# Side-chain edits in a minibinder against a bacterial NTF2 family protein

The target was a bacterial protein of the nuclear transport factor 2 (NTF2) family, or possibly one domain of it. Its site combined hydrophobic residues from helices and strands with a loop rich in proline, alanine and glutamate.

Target sequence: MNRLIAALFALLATTAAAQDTDAEGELRQLLDEFMAGASANDAEMHDRFWSEDLVYTSSSGKRFGKAEIMQGLAEAPAEPEQAGPTYSARAVETRVFGDTAVITFTLVASTDGDEETRYFNTGVFRLDSDQWRAVAWQATKAVD

Starting minibinder, 86 residues: QETRRERLIREARRAWSKIMRMDEFQKEIRKKIKELEKKIKKAGGEGAEELEEELRKSKRMLFYYEIMEALYMLQLMFALALLESL

The binder's helix 2 lay against target residues including Phe34, Trp50, Tyr56 and Trp137, while helix 1 met the target's Ser39 and the loop around Glu79. Each round edited the best design so far, called the template. All structures and effects on binding were computed, not measured.

## Round 1

Arginine 7 to tyrosine, phenylalanine 78 to aspartate and leucine 82 to methionine together gave a large predicted loss of binding. In the template, binder Arg7 formed a salt bridge with target Asp32, binder Leu82 touched target Leu31 and Asp32, and binder Phe78 sat among the target's Leu31, Phe34, Met35, Phe49, Phe105 and Trp137.

The variant could not be placed reliably and was dropped. Burying a charge in that hydrophobic pocket was a plausible cause, although no edit was isolated.

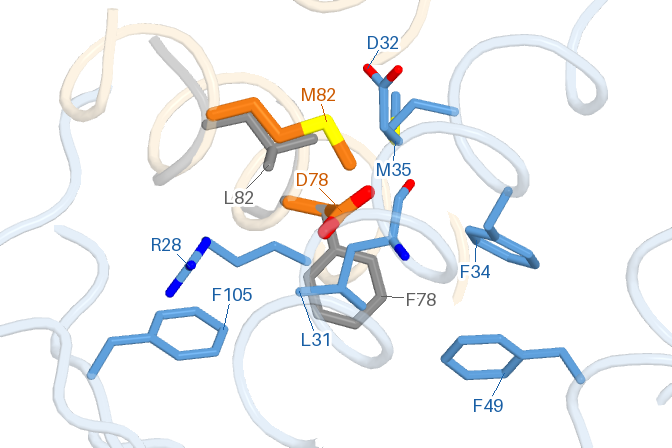
Phenylalanine 78 to aspartate and leucine 82 to methionine, overlaid on the template's pose near target Leu31, Asp32 and Phe34, with old side chains gray, new ones orange and target residues blue. These views use one predicted model apiece and draw its polar contacts as dashes; some don't hold up in repeat predictions, and the text doesn't count them.

## Round 2

For the lysine 18 to arginine variant, the interface was predicted to bind better. On helix 1, the lysine had rested against target Glu79, whereas the arginine hydrogen-bonded to the backbone of target Ser39, probably helped by its longer reach. Although binder Tyr65 lost contact with target Pro77, this variant became the template.

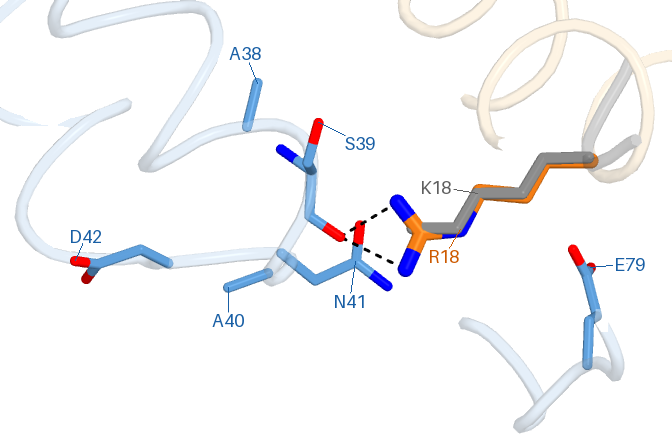
Lysine 18 to arginine, with target Ala38, Ser39, Asn41 and Glu79.

## Round 3

Modelling of arginine 21 to phenylalanine showed essentially unaltered binding. This helix 1 position exchanged contact with target Glu79 for packing against Pro80 and Gln82 in the same loop, apparently an even trade. The edit was not retained.

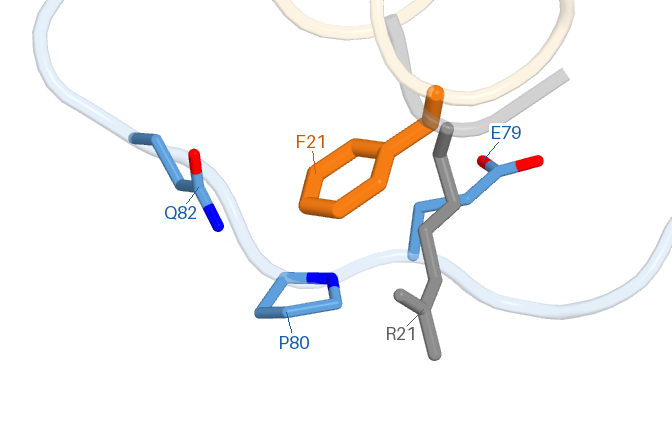
Arginine 21 to phenylalanine, with target Glu79, Pro80 and Gln82.

## Round 4

Predicted affinity following tryptophan 16 to alanine, isoleucine 67 to valine and methionine 77 to glycine turned out much higher. Binder Ala16 kept contact with target Tyr87 but released the loop from Ala83 to Pro85. On helix 2, Val67 held target Phe64 and Ile69 but lost Glu68, and Gly77 only grazed target Phe105 and Leu107, where methionine had contacted Leu107 and Asn121.

Binder Met73, Gln75 and Leu76 gained contacts with target Tyr119, Phe34 and Leu107, respectively. Removing bulk may have let helix 2 settle better, but no single edit could be credited. All three were carried forward.

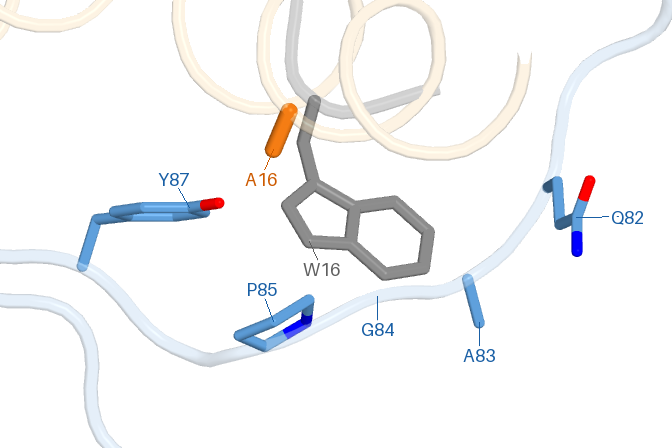
Tryptophan 16 to alanine, with target Ala83, Gly84, Pro85 and Tyr87.

## Round 5

Carrying arginine 21 to phenylalanine and leucine 71 to isoleucine, the modelled complex appeared more stable than the template. Binder Phe21 kept target Glu79 and added Pro80 and Gln82. Binder Ile71 reached target Trp50 and Tyr56 as well as Ile69, the leucine's only partner.

Since Phe21 alone had been neutral, the differently branched isoleucine was the likelier contributor, though the template had changed in between. Both edits entered the template.

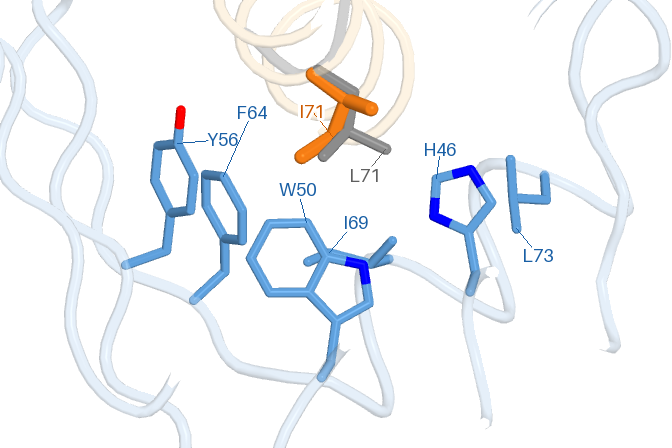
Leucine 71 to isoleucine, with target Trp50, Tyr56 and Ile69.

## Round 6

When the binder took on phenylalanine 78 to valine, the result was no appreciable change in predicted binding. Valine kept target Leu31 and Met35 but lost the pocket's aromatic residues. New contacts may have compensated: binder Leu74 reached target Phe34, and binder Gln75 hydrogen-bonded to target His46. The template kept Phe78.

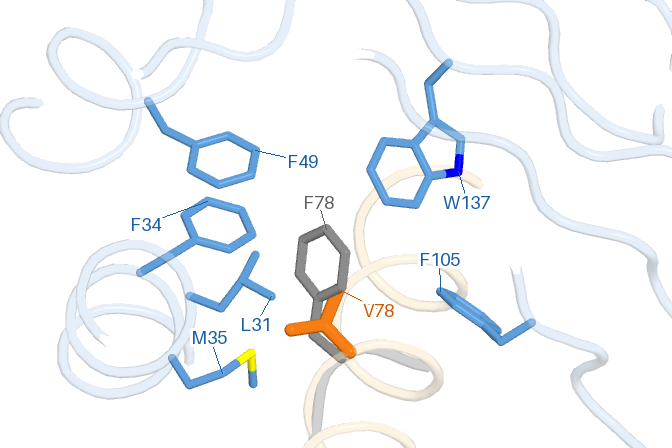
Phenylalanine 78 to valine, with target Leu31, Phe34, Met35 and Trp137.

## Round 7

For the glutamate 11 to tyrosine variant, the computed interface bound about as well as before. On helix 1, the glutamate had hydrogen-bonded to both the backbone and side chain of target Ser39. Tyrosine instead lay against target Met35, Ala36 and Ser39, so added packing seemed to offset the lost bonds. The template was unchanged.

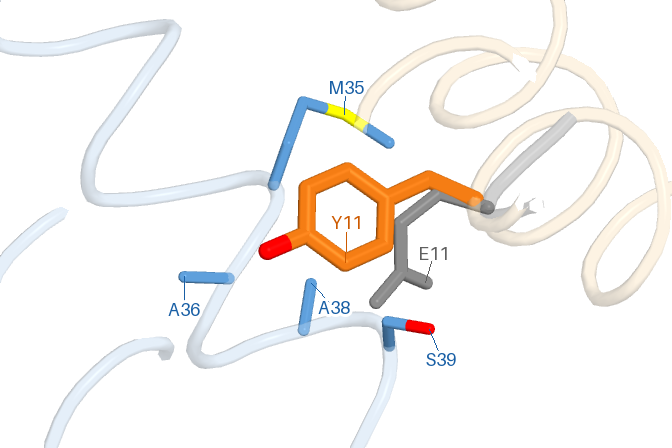
Glutamate 11 to tyrosine, with target Met35, Ala36 and Ser39.

## Round 8

Model output for arginine 18 to lysine with phenylalanine 78 to isoleucine indicated roughly unaltered binding. Lysine kept the hydrogen bond to the target's Ser39 backbone but lacked the arginine's bond to Ala38 and salt bridge with Glu79. Isoleucine stayed in the target pocket without reaching Phe49 or Phe105. A new hydrogen bond from binder Arg14 to target Ser39 possibly compensated. Neither edit was kept.

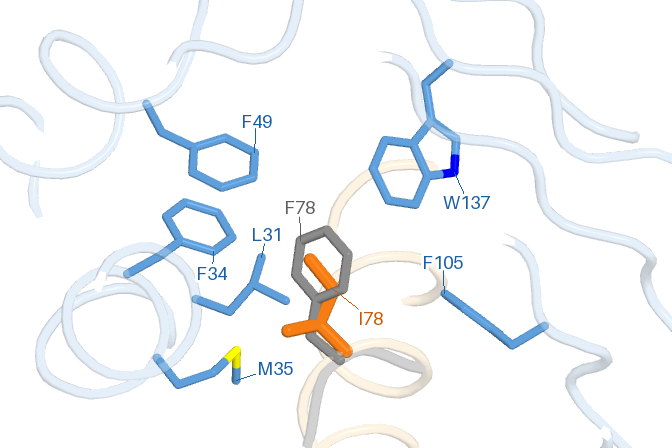
Phenylalanine 78 to isoleucine, with target Phe34, Phe49 and Phe105.

## Round 9

Computed affinity following isoleucine 71 to valine, leucine 74 to lysine and leucine 80 to valine turned out far lower. Binder Val71 lost target Trp50 and Tyr56, while binder Val80 preserved the contacts with target Tyr87, Ser88 and Ala89.

Binder Leu74 had sat against target Trp50, Tyr56 and Trp137; lysine lost Trp50 and hydrogen-bonded to target Asn121. That bond probably did not repay the burial of a charge, although the other edits may also have mattered. The variant was discarded.

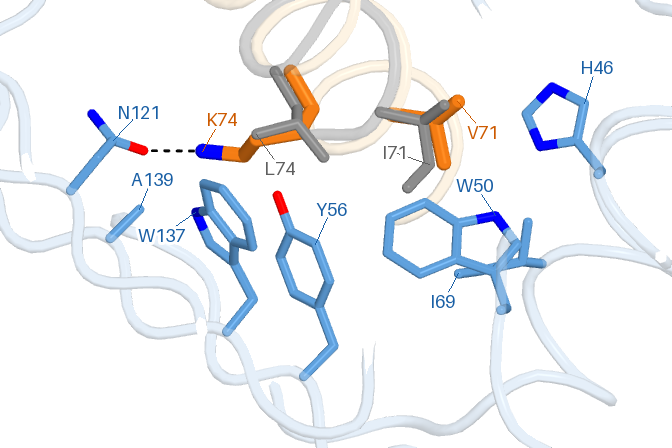
Leucine 74 to lysine and isoleucine 71 to valine, with target Trp50, Tyr56, Asn121 and Trp137.

## Round 10

Carrying phenylalanine 78 to isoleucine alone, the predicted complex appeared about as stable as the template, which was retained. Isoleucine gave up target Phe49 and Phe105 but held Leu31, Phe34, Met35 and Trp137, suggesting that partial hydrophobic filling sufficed. Comparison with round 8 also implied that lysine at binder position 18 cost little in this background.

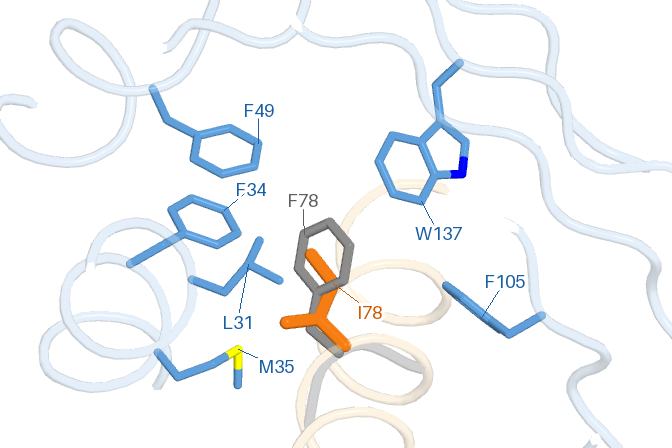
Phenylalanine 78 to isoleucine, with target Leu31, Phe34, Met35 and Trp137.

## Round 11

Giving the binder valine 67 to alanine resulted in a predicted loss of binding. Valine had spanned target Phe64 and Ile69, whereas alanine reached only Phe64. Binder Phe63 and Ile71 also gained contact with that target ring, but this apparently did not replace the missing methyl groups. Val67 stayed in the template.

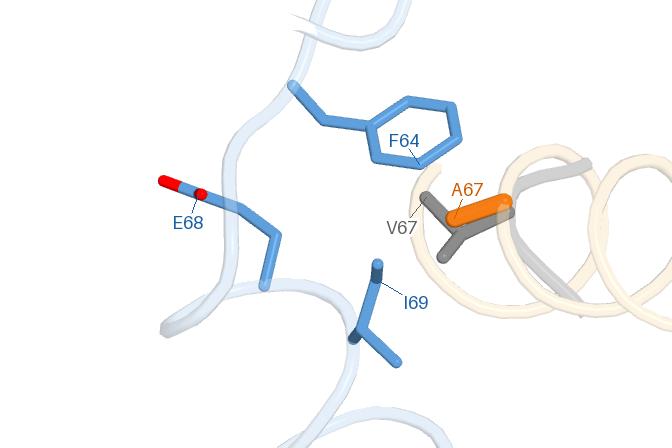
Valine 67 to alanine, with target Phe64, Glu68 and Ile69.

## Round 12

For the glutamate 11 to threonine variant, the modelled interface bound worse. Threonine lost the hydrogen bonds to target Ser39 and only brushed Met35 and Ala38. Unlike tyrosine in round 7, it seemed too short to offer packing in exchange. The edit was rejected.

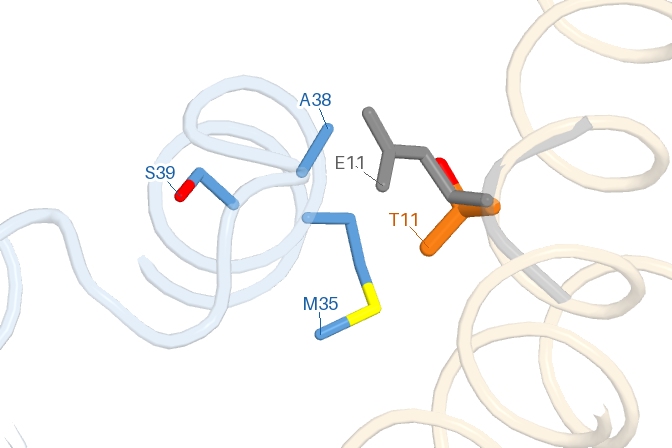
Glutamate 11 to threonine, with target Met35, Ala38 and Ser39.

## Round 13

Modelling of serine 17 to leucine indicated impaired binding. The serine, on helix 1, had hydrogen-bonded to the backbone of target Gln82; leucine merely leaned on that residue, and binder Phe21 lost contact with it. A small polar side chain probably suited this stretch of loop better, and the template kept serine.

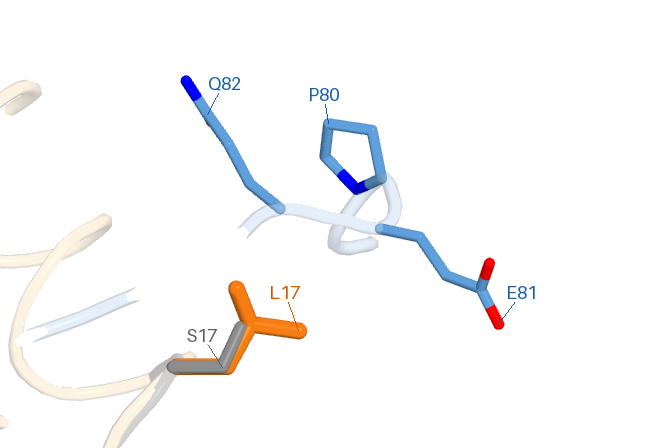
Serine 17 to leucine, with target Pro80, Glu81 and Gln82.

## Round 14

Expected affinity following phenylalanine 78 to tyrosine and leucine 80 to methionine turned out much lower. Binder Tyr78 touched the same pocket residues as before, and binder Met80 still met target Tyr87, Ser88 and Ala89, so these contacts did not explain the loss. A buried hydroxyl or the more flexible methionine could have been costly. Neither edit was adopted.

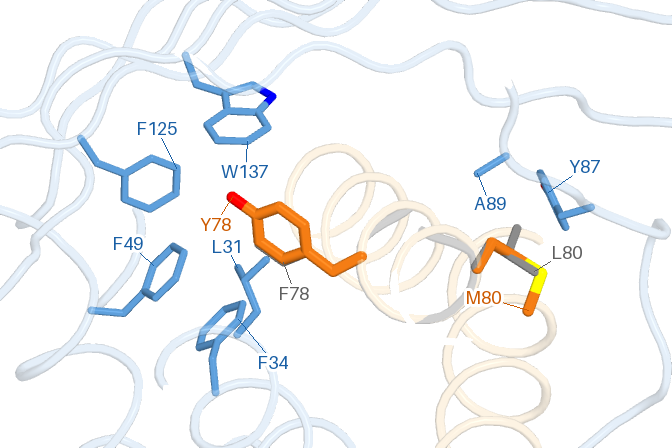
Phenylalanine 78 to tyrosine and leucine 80 to methionine, with target Phe34, Phe49, Tyr87 and Trp137.

## Round 15

Carrying tyrosine 64 to proline, methionine 68 to leucine and leucine 74 to asparagine, the computed complex appeared less stable than the template. Proline, which tends to disrupt helices, lost the tyrosine's contacts with target Glu68, Gln71, Gly72 and Glu75. Binder Leu68 kept target Gly72 and Leu73 and added Ala76.

Binder Asn74 hydrogen-bonded to target Tyr56 but lost Trp50, leaving a polar group among aromatic rings. The proline and asparagine were both plausible causes, and the variant was set aside.

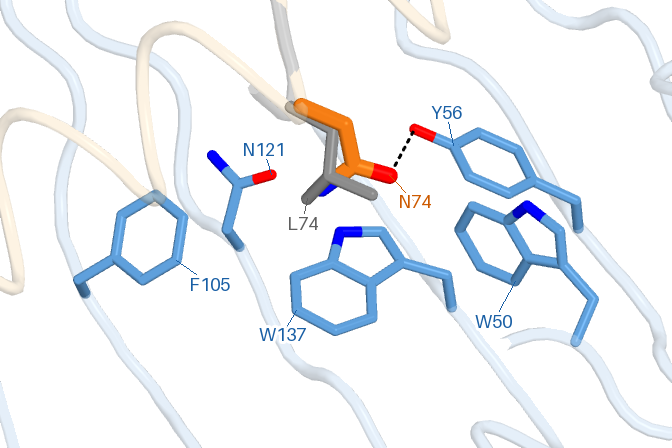
Leucine 74 to asparagine, with target Trp50, Tyr56 and Trp137.

## Round 16

When the binder took on leucine 82 to phenylalanine, the predicted result was weaker binding. Near the end of helix 2, the ring kept the leucine's contacts with target Leu31 and Asp32 and added Arg28, while binder Gln75 lost target Met35. The extra bulk may have disturbed nearby packing, but the contacts gave no clear explanation. The template kept Leu82.

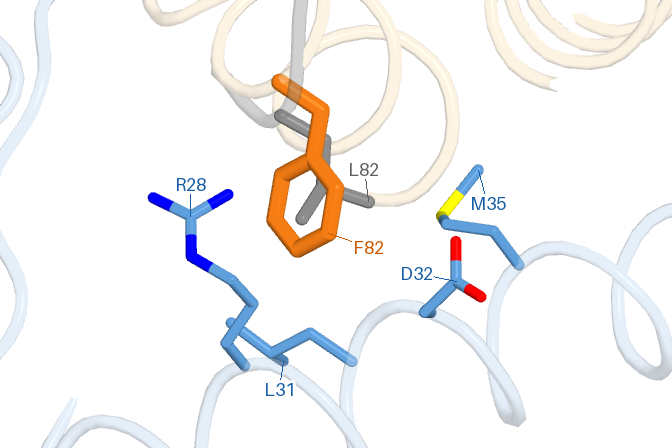
Leucine 82 to phenylalanine, with target Arg28, Leu31 and Asp32.

## Round 17

For the variant with leucine 74 to phenylalanine and alanine 79 to valine, the interface was predicted to bind far worse. Binder Phe74 added target Phe49 to the leucine's partners, and binder Val79 pressed on target Met35, which alanine had scarcely reached.

However, binder Gln75 and Phe78 both lost target Phe34, and binder Leu76 lost target Leu107. The two enlargements together may have crowded helix 2, and neither was kept.

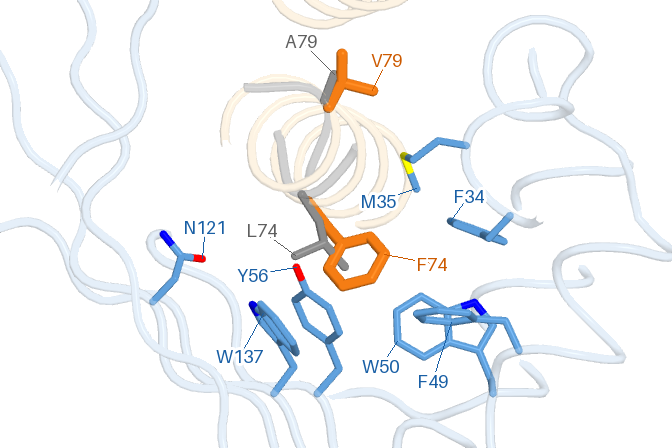
Leucine 74 to phenylalanine and alanine 79 to valine, with target Phe34, Met35, Phe49 and Trp50.

## The resulting design

The best design was the template from round 5, with far better predicted binding than the start. It differed by Ala16, Arg18 and Phe21 on helix 1 and Val67, Ile71 and Gly77 on helix 2.

Final sequence: QETRRERLIREARRAASRIMFMDEFQKEIRKKIKELEKKIKKAGGEGAEELEEELRKSKRMLFYYEVMEAIYMLQLGFALALLESL

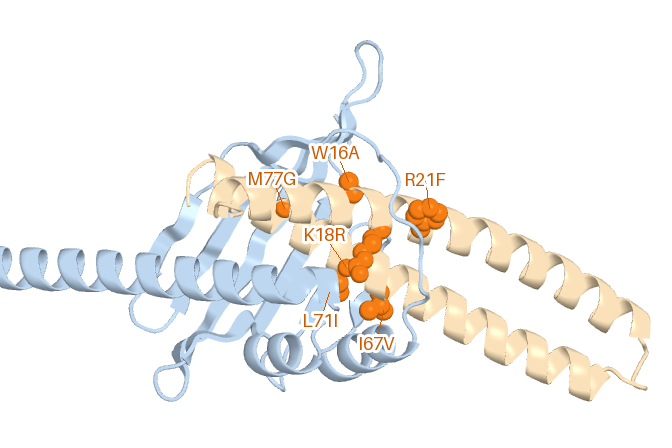
The whole final complex, with the target pale blue, the binder pale orange and side chains that differ from the start as orange spheres.

## What the target wants from a binder

The predictions favored a hydrophobic face of moderate bulk on helix 2: Val67 against target Phe64 and Ile69, Ile71 and Leu74 against target Trp50 and Tyr56, and Leu82 against target Leu31. Binder position 78 accepted phenylalanine, isoleucine or valine. Smaller residues at positions 16, 67 and 77 were strongly favored as a set.

On helix 1, they favored Ser17 bonded to the target's Gln82 backbone, and either glutamate's hydrogen bonds or tyrosine's packing at position 11, beside target Ser39. Binder Arg18 helped initially, although lysine later did about as well, and Phe21 was favored only alongside Ile71.

The predictions argued against shortening binder position 67 to alanine or 11 to threonine, and against enlarging 17 to leucine or 82 to phenylalanine. With less certainty, because the edits came in groups, they also disfavored charged or polar side chains at 74 and 78, proline at 64, and added bulk at 74 and 79.